# Reading an antibody interface on a Streptomyces carrier domain

The antibody covers a largely helical surface of a carrier domain-containing protein from Streptomyces, where a short glycine- and serine-containing loop leads into a helix with exposed hydrophobic and charged side chains. All structures here are modeled, so every effect on binding is a prediction, not a measurement.

Target sequence: MESEVEAVAARVVGIVGEVLGERDVPVGEHFQDLGGSSLQAIRICARVRKELGVKAAPEALFESDTVGEFSAALARAVDRA

Starting antibody Fv: VH: EVQLVESGGGLVQPGRSLRLSCAASGFTFSGYLMHWVRQAPGKGLEWVSGIFPEENYAGYADSVKGRFTISRDNAKNSLYLQMNSLRAEDTALYYCAKIIDIFNPNDTPEDVWGQGTMVTVSS VL: DIQMTQSPSSVSASVGDRVTITCRATQGIRYGVAWYQQKPGKAPKLLIYAASNLQSGVPSRFSGSGSGTDFTLTISSLQPEDFATYYCQQHYFIPLTFGGGTKVEIK

Numbering runs sequentially along each chain, without an antibody numbering scheme. Initially, the light chain covers the target loop, G35 to S37, and nearby Q32, S38 and F62. The heavy chain lies along target L39, I42, R43 and A46. Each variant is built on the baseline, the best design so far.

## 1. Heavy 104 and light 92

The substitutions are N to D at heavy position 104 and Y to H at light position 92. Heavy N104 grazes target R43. Light Y92 lies against the target loop, hydrogen-bonding to the backbones of G35, G36 and S38.

Predicted binding is essentially unchanged, and the baseline stays. Heavy D104 forms a salt bridge with target R43, while the smaller light H92 loses target G35. A gain and a loss may cancel, or neither may matter much.

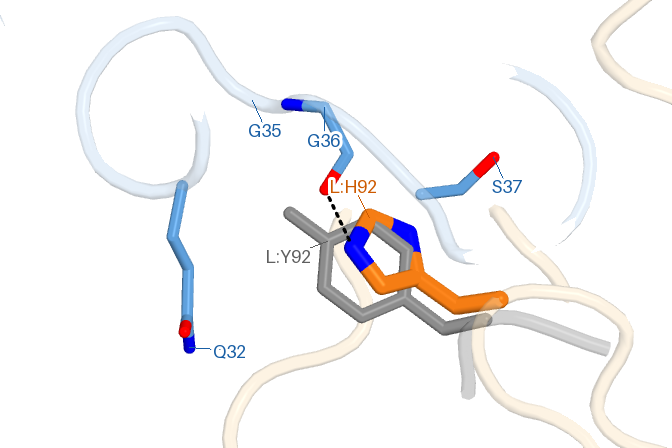
Light Y to H at position 92 beside target G35, G36 and S37, with the old side chain gray, the new one orange and target residues blue. Only one of the repeated predictions is pictured each time, with dashes for its possible hydrogen bonds; a bond that most other predictions lack is treated as absent in the text.

## 2. Light 29 and 92

The light chain takes I to V at position 29, which has no steady target contact, and Y to W at position 92, against the target loop.

The pair is predicted to be advantageous and becomes the baseline. Light V29 stays off the target. Light W92 keeps target S37 and the hydrogen bonds to G35 and S38, but loses G36. Elsewhere, heavy Y57 gains a hydrogen bond to target E59. A broad ring may suit the exposed loop backbone, though neither substitution is tested alone.

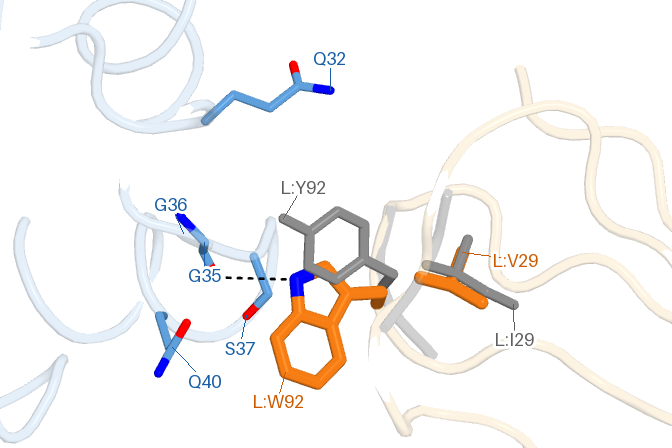
Light Y to W at position 92 and I to V at position 29, with target G35, G36 and S37.

## 3. Heavy 101

The substitution is D to Y at heavy position 101, where the aspartate forms a salt bridge with target R43.

Predicted binding is reduced, so the baseline holds. The pose shifts, heavy Y101 meets target I42, and light Q27 loses its hydrogen bond to target Q32. Replacing a small acid with a bulky, neutral ring probably costs both charge pairing and fit.

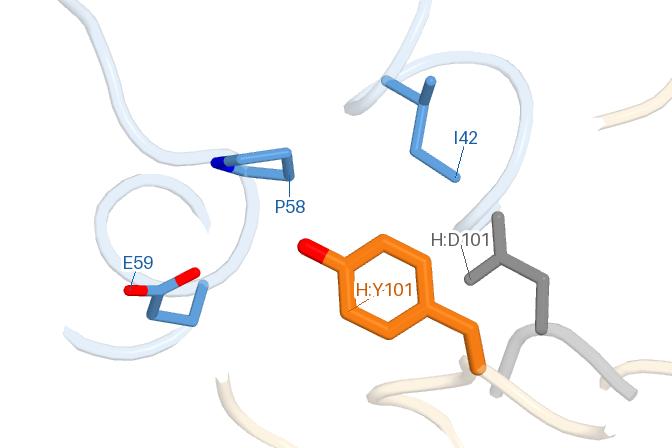
Heavy D to Y at position 101 near target I42, P58 and E59, with the old binder laid onto the new pose.

## 4. Heavy 52 and light 30

This variant combines F to V at heavy position 52 with R to K at light position 30. Heavy F52 rests on target L39 and I42, while light R30 skims target D33 to G35.

The combination is predicted to be damaging and is dropped. Heavy V52 only brushes target I42 and A46, and light K30 only target G35. Valine may be too short for this hydrophobic patch, although the lysine could contribute.

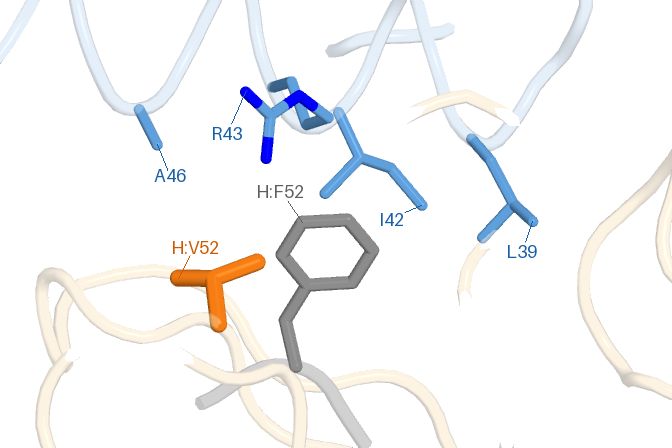
Heavy F to V at position 52, with target L39, I42, R43 and A46.

## 5. Heavy 52

Heavy position 52, over target L39 and I42, now changes alone from F to M.

Predicted binding is greatly reduced, and phenylalanine stays. The complex cannot be modeled reliably, so contacts offer no explanation. Hydrophobicity alone seems insufficient, perhaps because methionine is so flexible.

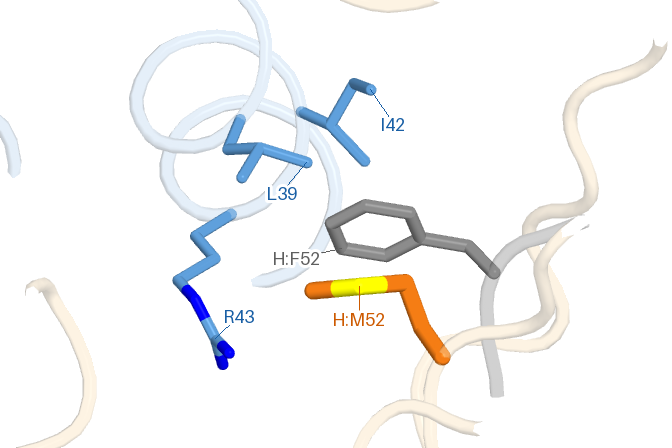
Heavy F to M at position 52, with target L39, I42 and R43.

## 6. Heavy 52 and light 93

Here F to H at heavy position 52 accompanies F to V at light position 93. The heavy phenylalanine covers target L39 and I42, and the light one touches target Q32 and F62.

These are predicted to be severely damaging, and neither is kept. No dependable binding arrangement emerges. A polar ring on a hydrophobic patch and lost aromatic surface beside target F62 are both plausible causes.

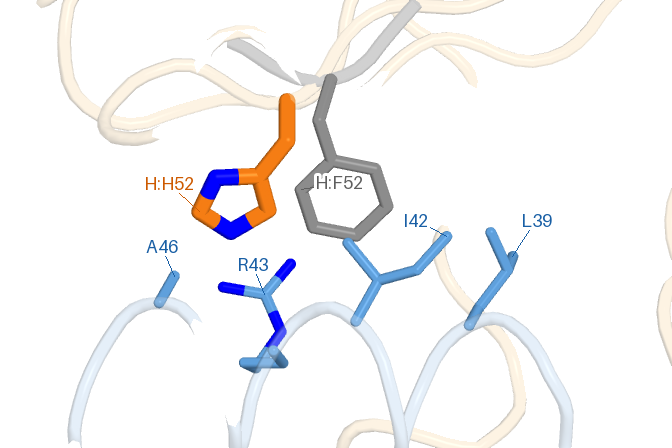
Heavy F to H at position 52, with target L39, I42, R43 and A46.

## 7. Heavy 56 and light 93

The substitutions are N to A at heavy position 56, which grazes target R49, and F to L at light position 93, between target Q32 and F62.

Predicted binding is reduced, leaving the baseline in place. Heavy A56 has no steady contact. Light L93 keeps target F62 but trades Q32 for S38. Leucine may span this site less well than a ring, though the alanine could also matter.

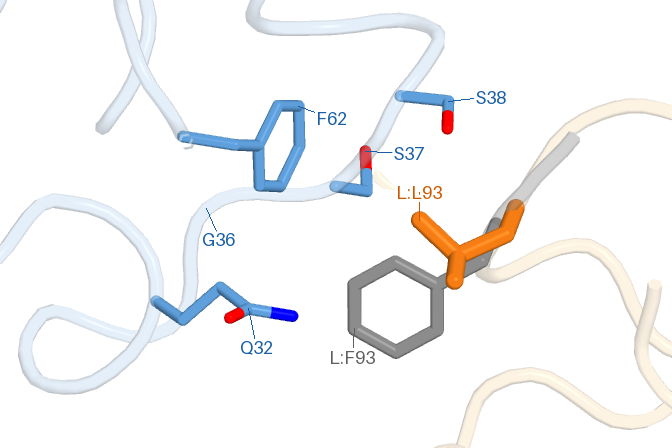
Light F to L at position 93, with target Q32, S38 and F62.

## 8. Heavy 52 and light 96

This variant pairs F to I at heavy position 52, over target L39 and I42, with L to F at light position 96, which only just reaches target L39.

Predicted binding is improved, and both enter the baseline. Heavy I52 retains target I42, while light F96 takes over contact with target L39. The chains appear to share the patch differently. Isoleucine, longer than valine and stiffer than methionine, may suit that arrangement, but its separate contribution is unknown.

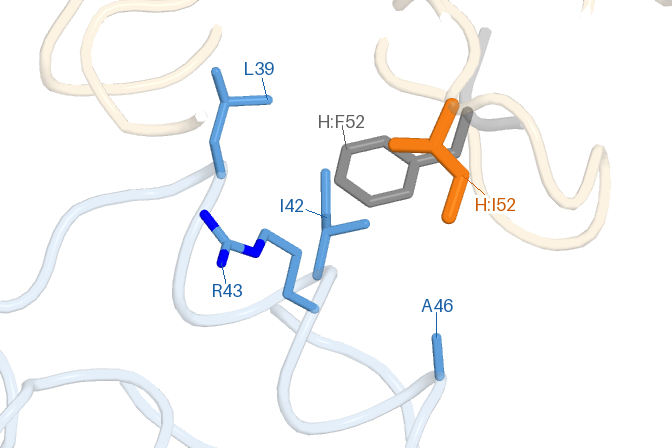
Heavy F to I at position 52, with target L39, I42, R43 and A46.

## 9. Heavy 33 and 101

The heavy chain takes L to F at position 33 and D to Y at position 101. In this baseline, heavy L33 contacts target L39 and heavy D101 merely brushes it.

The pair is predicted to be strongly damaging and is discarded. Heavy F33 still meets target L39, heavy Y101 finds no steady partner, and heavy F103 loses target S37. Two enlarged side chains may crowd the area; this tyrosine is already unfavorable alone in variant 3.

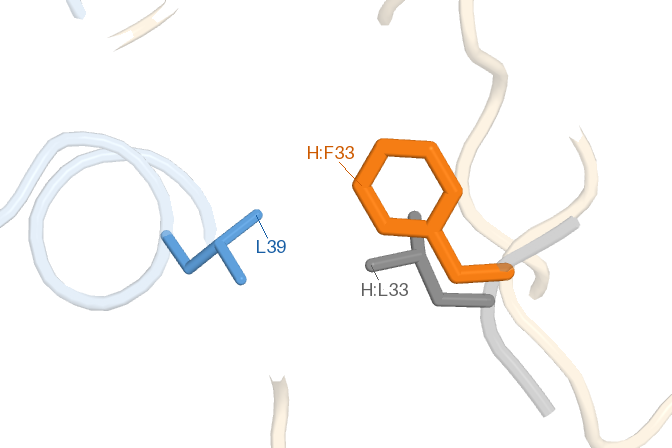
Heavy L to F at position 33, with target L39.

## 10. Light 92

The substitution is W to S at light position 92. The tryptophan rests against target S37, and its backbone hydrogen-bonds to that of target S38.

Predicted binding is sharply reduced, so tryptophan remains. Light S92 preserves the backbone bond but loses target S37, and heavy F103 loses target L39. The ring apparently supplies support that the backbone bond cannot replace.

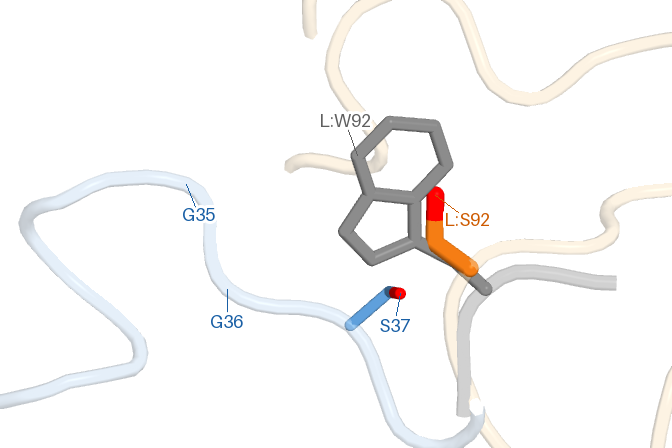
Light W to S at position 92, with target G35, G36 and S37.

## 11. Heavy 56 and light 92

N to Q at heavy position 56, at the fringe of target R49, comes with W to L at light position 92, against target S37.

Together they are predicted to be highly damaging and are not retained. Heavy Q56 contacts target R49, and light L92 keeps target S37 and S38, but heavy F103 loses target L39 and Q40. As with serine, removing the ring may unsettle the neighboring heavy loop, though glutamine's role is unresolved.

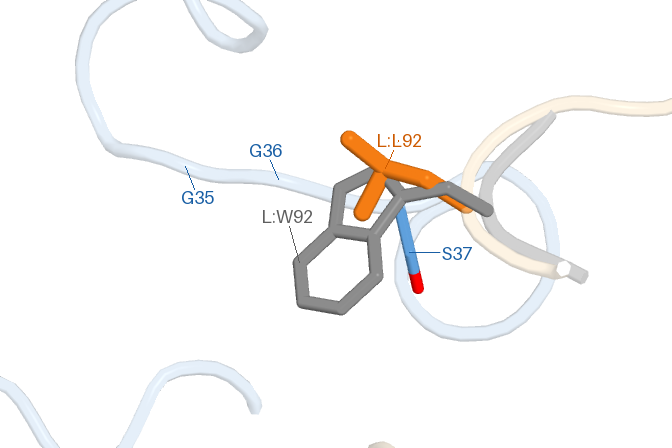
Light W to L at position 92, with target G35, G36 and S37.

## 12. Heavy 57 and light 93

The substitutions are Y to M at heavy position 57 and F to Y at light position 93. Heavy Y57 spans target I42, C45, A46 and P58, hydrogen-bonding to the backbones of C45 and A56. Light F93 touches target Q32 and F62.

The pair is predicted to be tolerated, without displacing the baseline. Heavy M57 loses the hydrogen bonds but covers target I42, A46, R49 and P58. Light Y93 keeps the same partners. Reach may matter more than hydrogen bonding at heavy 57.

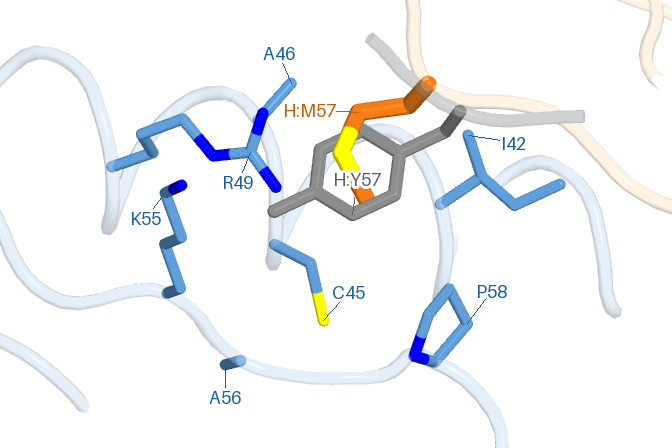
Heavy Y to M at position 57, with target I42, A46, R49 and P58.

## 13. Heavy 56 and 103

The heavy chain changes from N to S at position 56, which grazes target R49, and from F to D at position 103. Heavy F103 covers target S37, L39 and Q40, and its backbone hydrogen-bonds to target R43.

Predicted binding is reduced, and the baseline stands. Heavy S56 remains peripheral. Heavy D103 hydrogen-bonds to target S37 and keeps Q40, but loses L39 and R43. The polar bond probably cannot repay the lost hydrophobic cover, although serine may contribute.

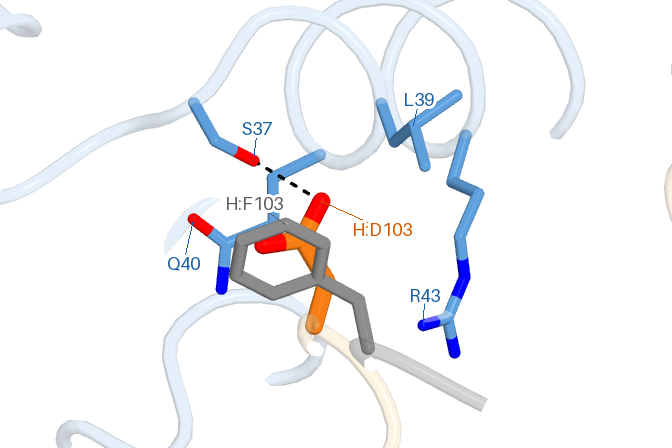
Heavy F to D at position 103, with target S37, L39, Q40 and R43.

## 14. Heavy 57 and light 93

Y to I at heavy position 57, spanning target I42 to P58, accompanies F to I at light position 93, beside target Q32 and F62.

This variant is predicted to be very damaging and is set aside. Light I93 keeps both partners, but heavy I57 only skims target I42. Isoleucine likely lacks the reach of tyrosine or methionine, though losing the light ring may also hurt.

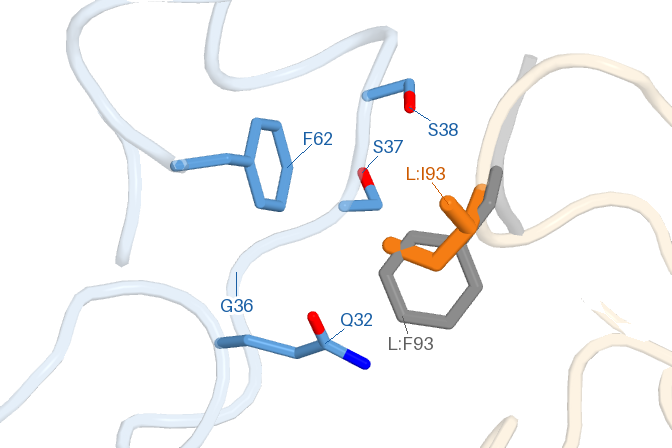
Light F to I at position 93, with target Q32, S38 and F62.

## 15. Heavy 55

The substitution is E to D at heavy position 55, which has no steady target contact.

It is predicted to be advantageous and joins the baseline. Heavy D55 settles against target A46, heavy E54 gains contact with target R43, and heavy Y57 regains a hydrogen bond to target E59. The shorter acid may let this loop sit closer to the helix.

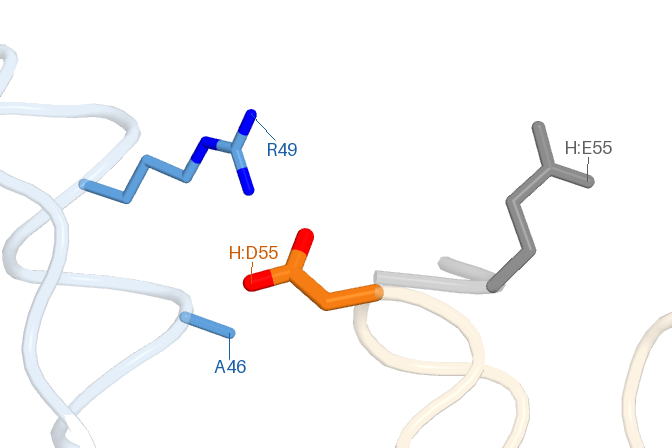
Heavy E to D at position 55, with target A46 and R49.

## The resulting design

Variant 15 is the best overall, with a confidently modeled interface and predicted binding greatly improved over the start. It carries heavy I52 and D55 and light V29, W92 and F96.

Final sequence: VH: EVQLVESGGGLVQPGRSLRLSCAASGFTFSGYLMHWVRQAPGKGLEWVSGIIPEDNYAGYADSVKGRFTISRDNAKNSLYLQMNSLRAEDTALYYCAKIIDIFNPNDTPEDVWGQGTMVTVSS VL: DIQMTQSPSSVSASVGDRVTITCRATQGVRYGVAWYQQKPGKAPKLLIYAASNLQSGVPSRFSGSGSGTDFTLTISSLQPEDFATYYCQQHWFIPFTFGGGTKVEIK

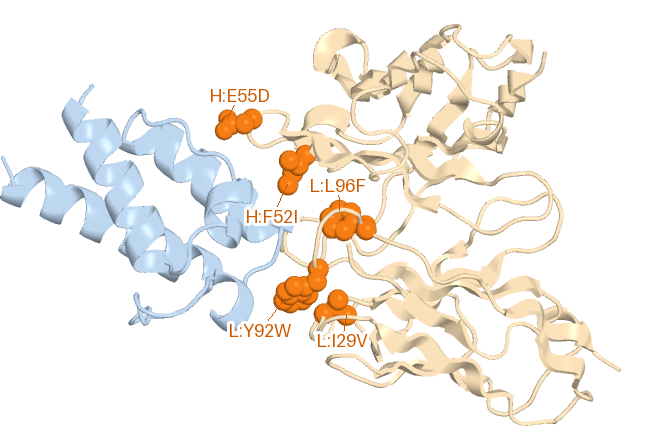
The final complex, with the target pale blue, the binder pale orange and side chains that differ from the start as orange spheres.

## What this target wants

The predictions favor hydrophobic cover around target L39 and I42, supplied by heavy L33, I52 and F103 and light F96, with I52 and F96 supported only as a pair. Against the target loop, they favor an aromatic ring at light 92, preferably tryptophan, alongside backbone hydrogen bonds from light 92 and 94 to target S38.

Beside target F62, light 93 appears best left aromatic, and heavy 57 seems to need a long side chain reaching target P58; both inferences rest on paired substitutions. Acidic heavy E54 and D101 pair with target R43, and aspartate is favored over glutamate at heavy 55.

The predictions argue against methionine at heavy 52, tyrosine at heavy 101 and serine at light 92. Less directly, they discourage valine or histidine at heavy 52, isoleucine at heavy 57, aspartate at heavy 103, leucine at light 92 and aliphatic residues at light 93.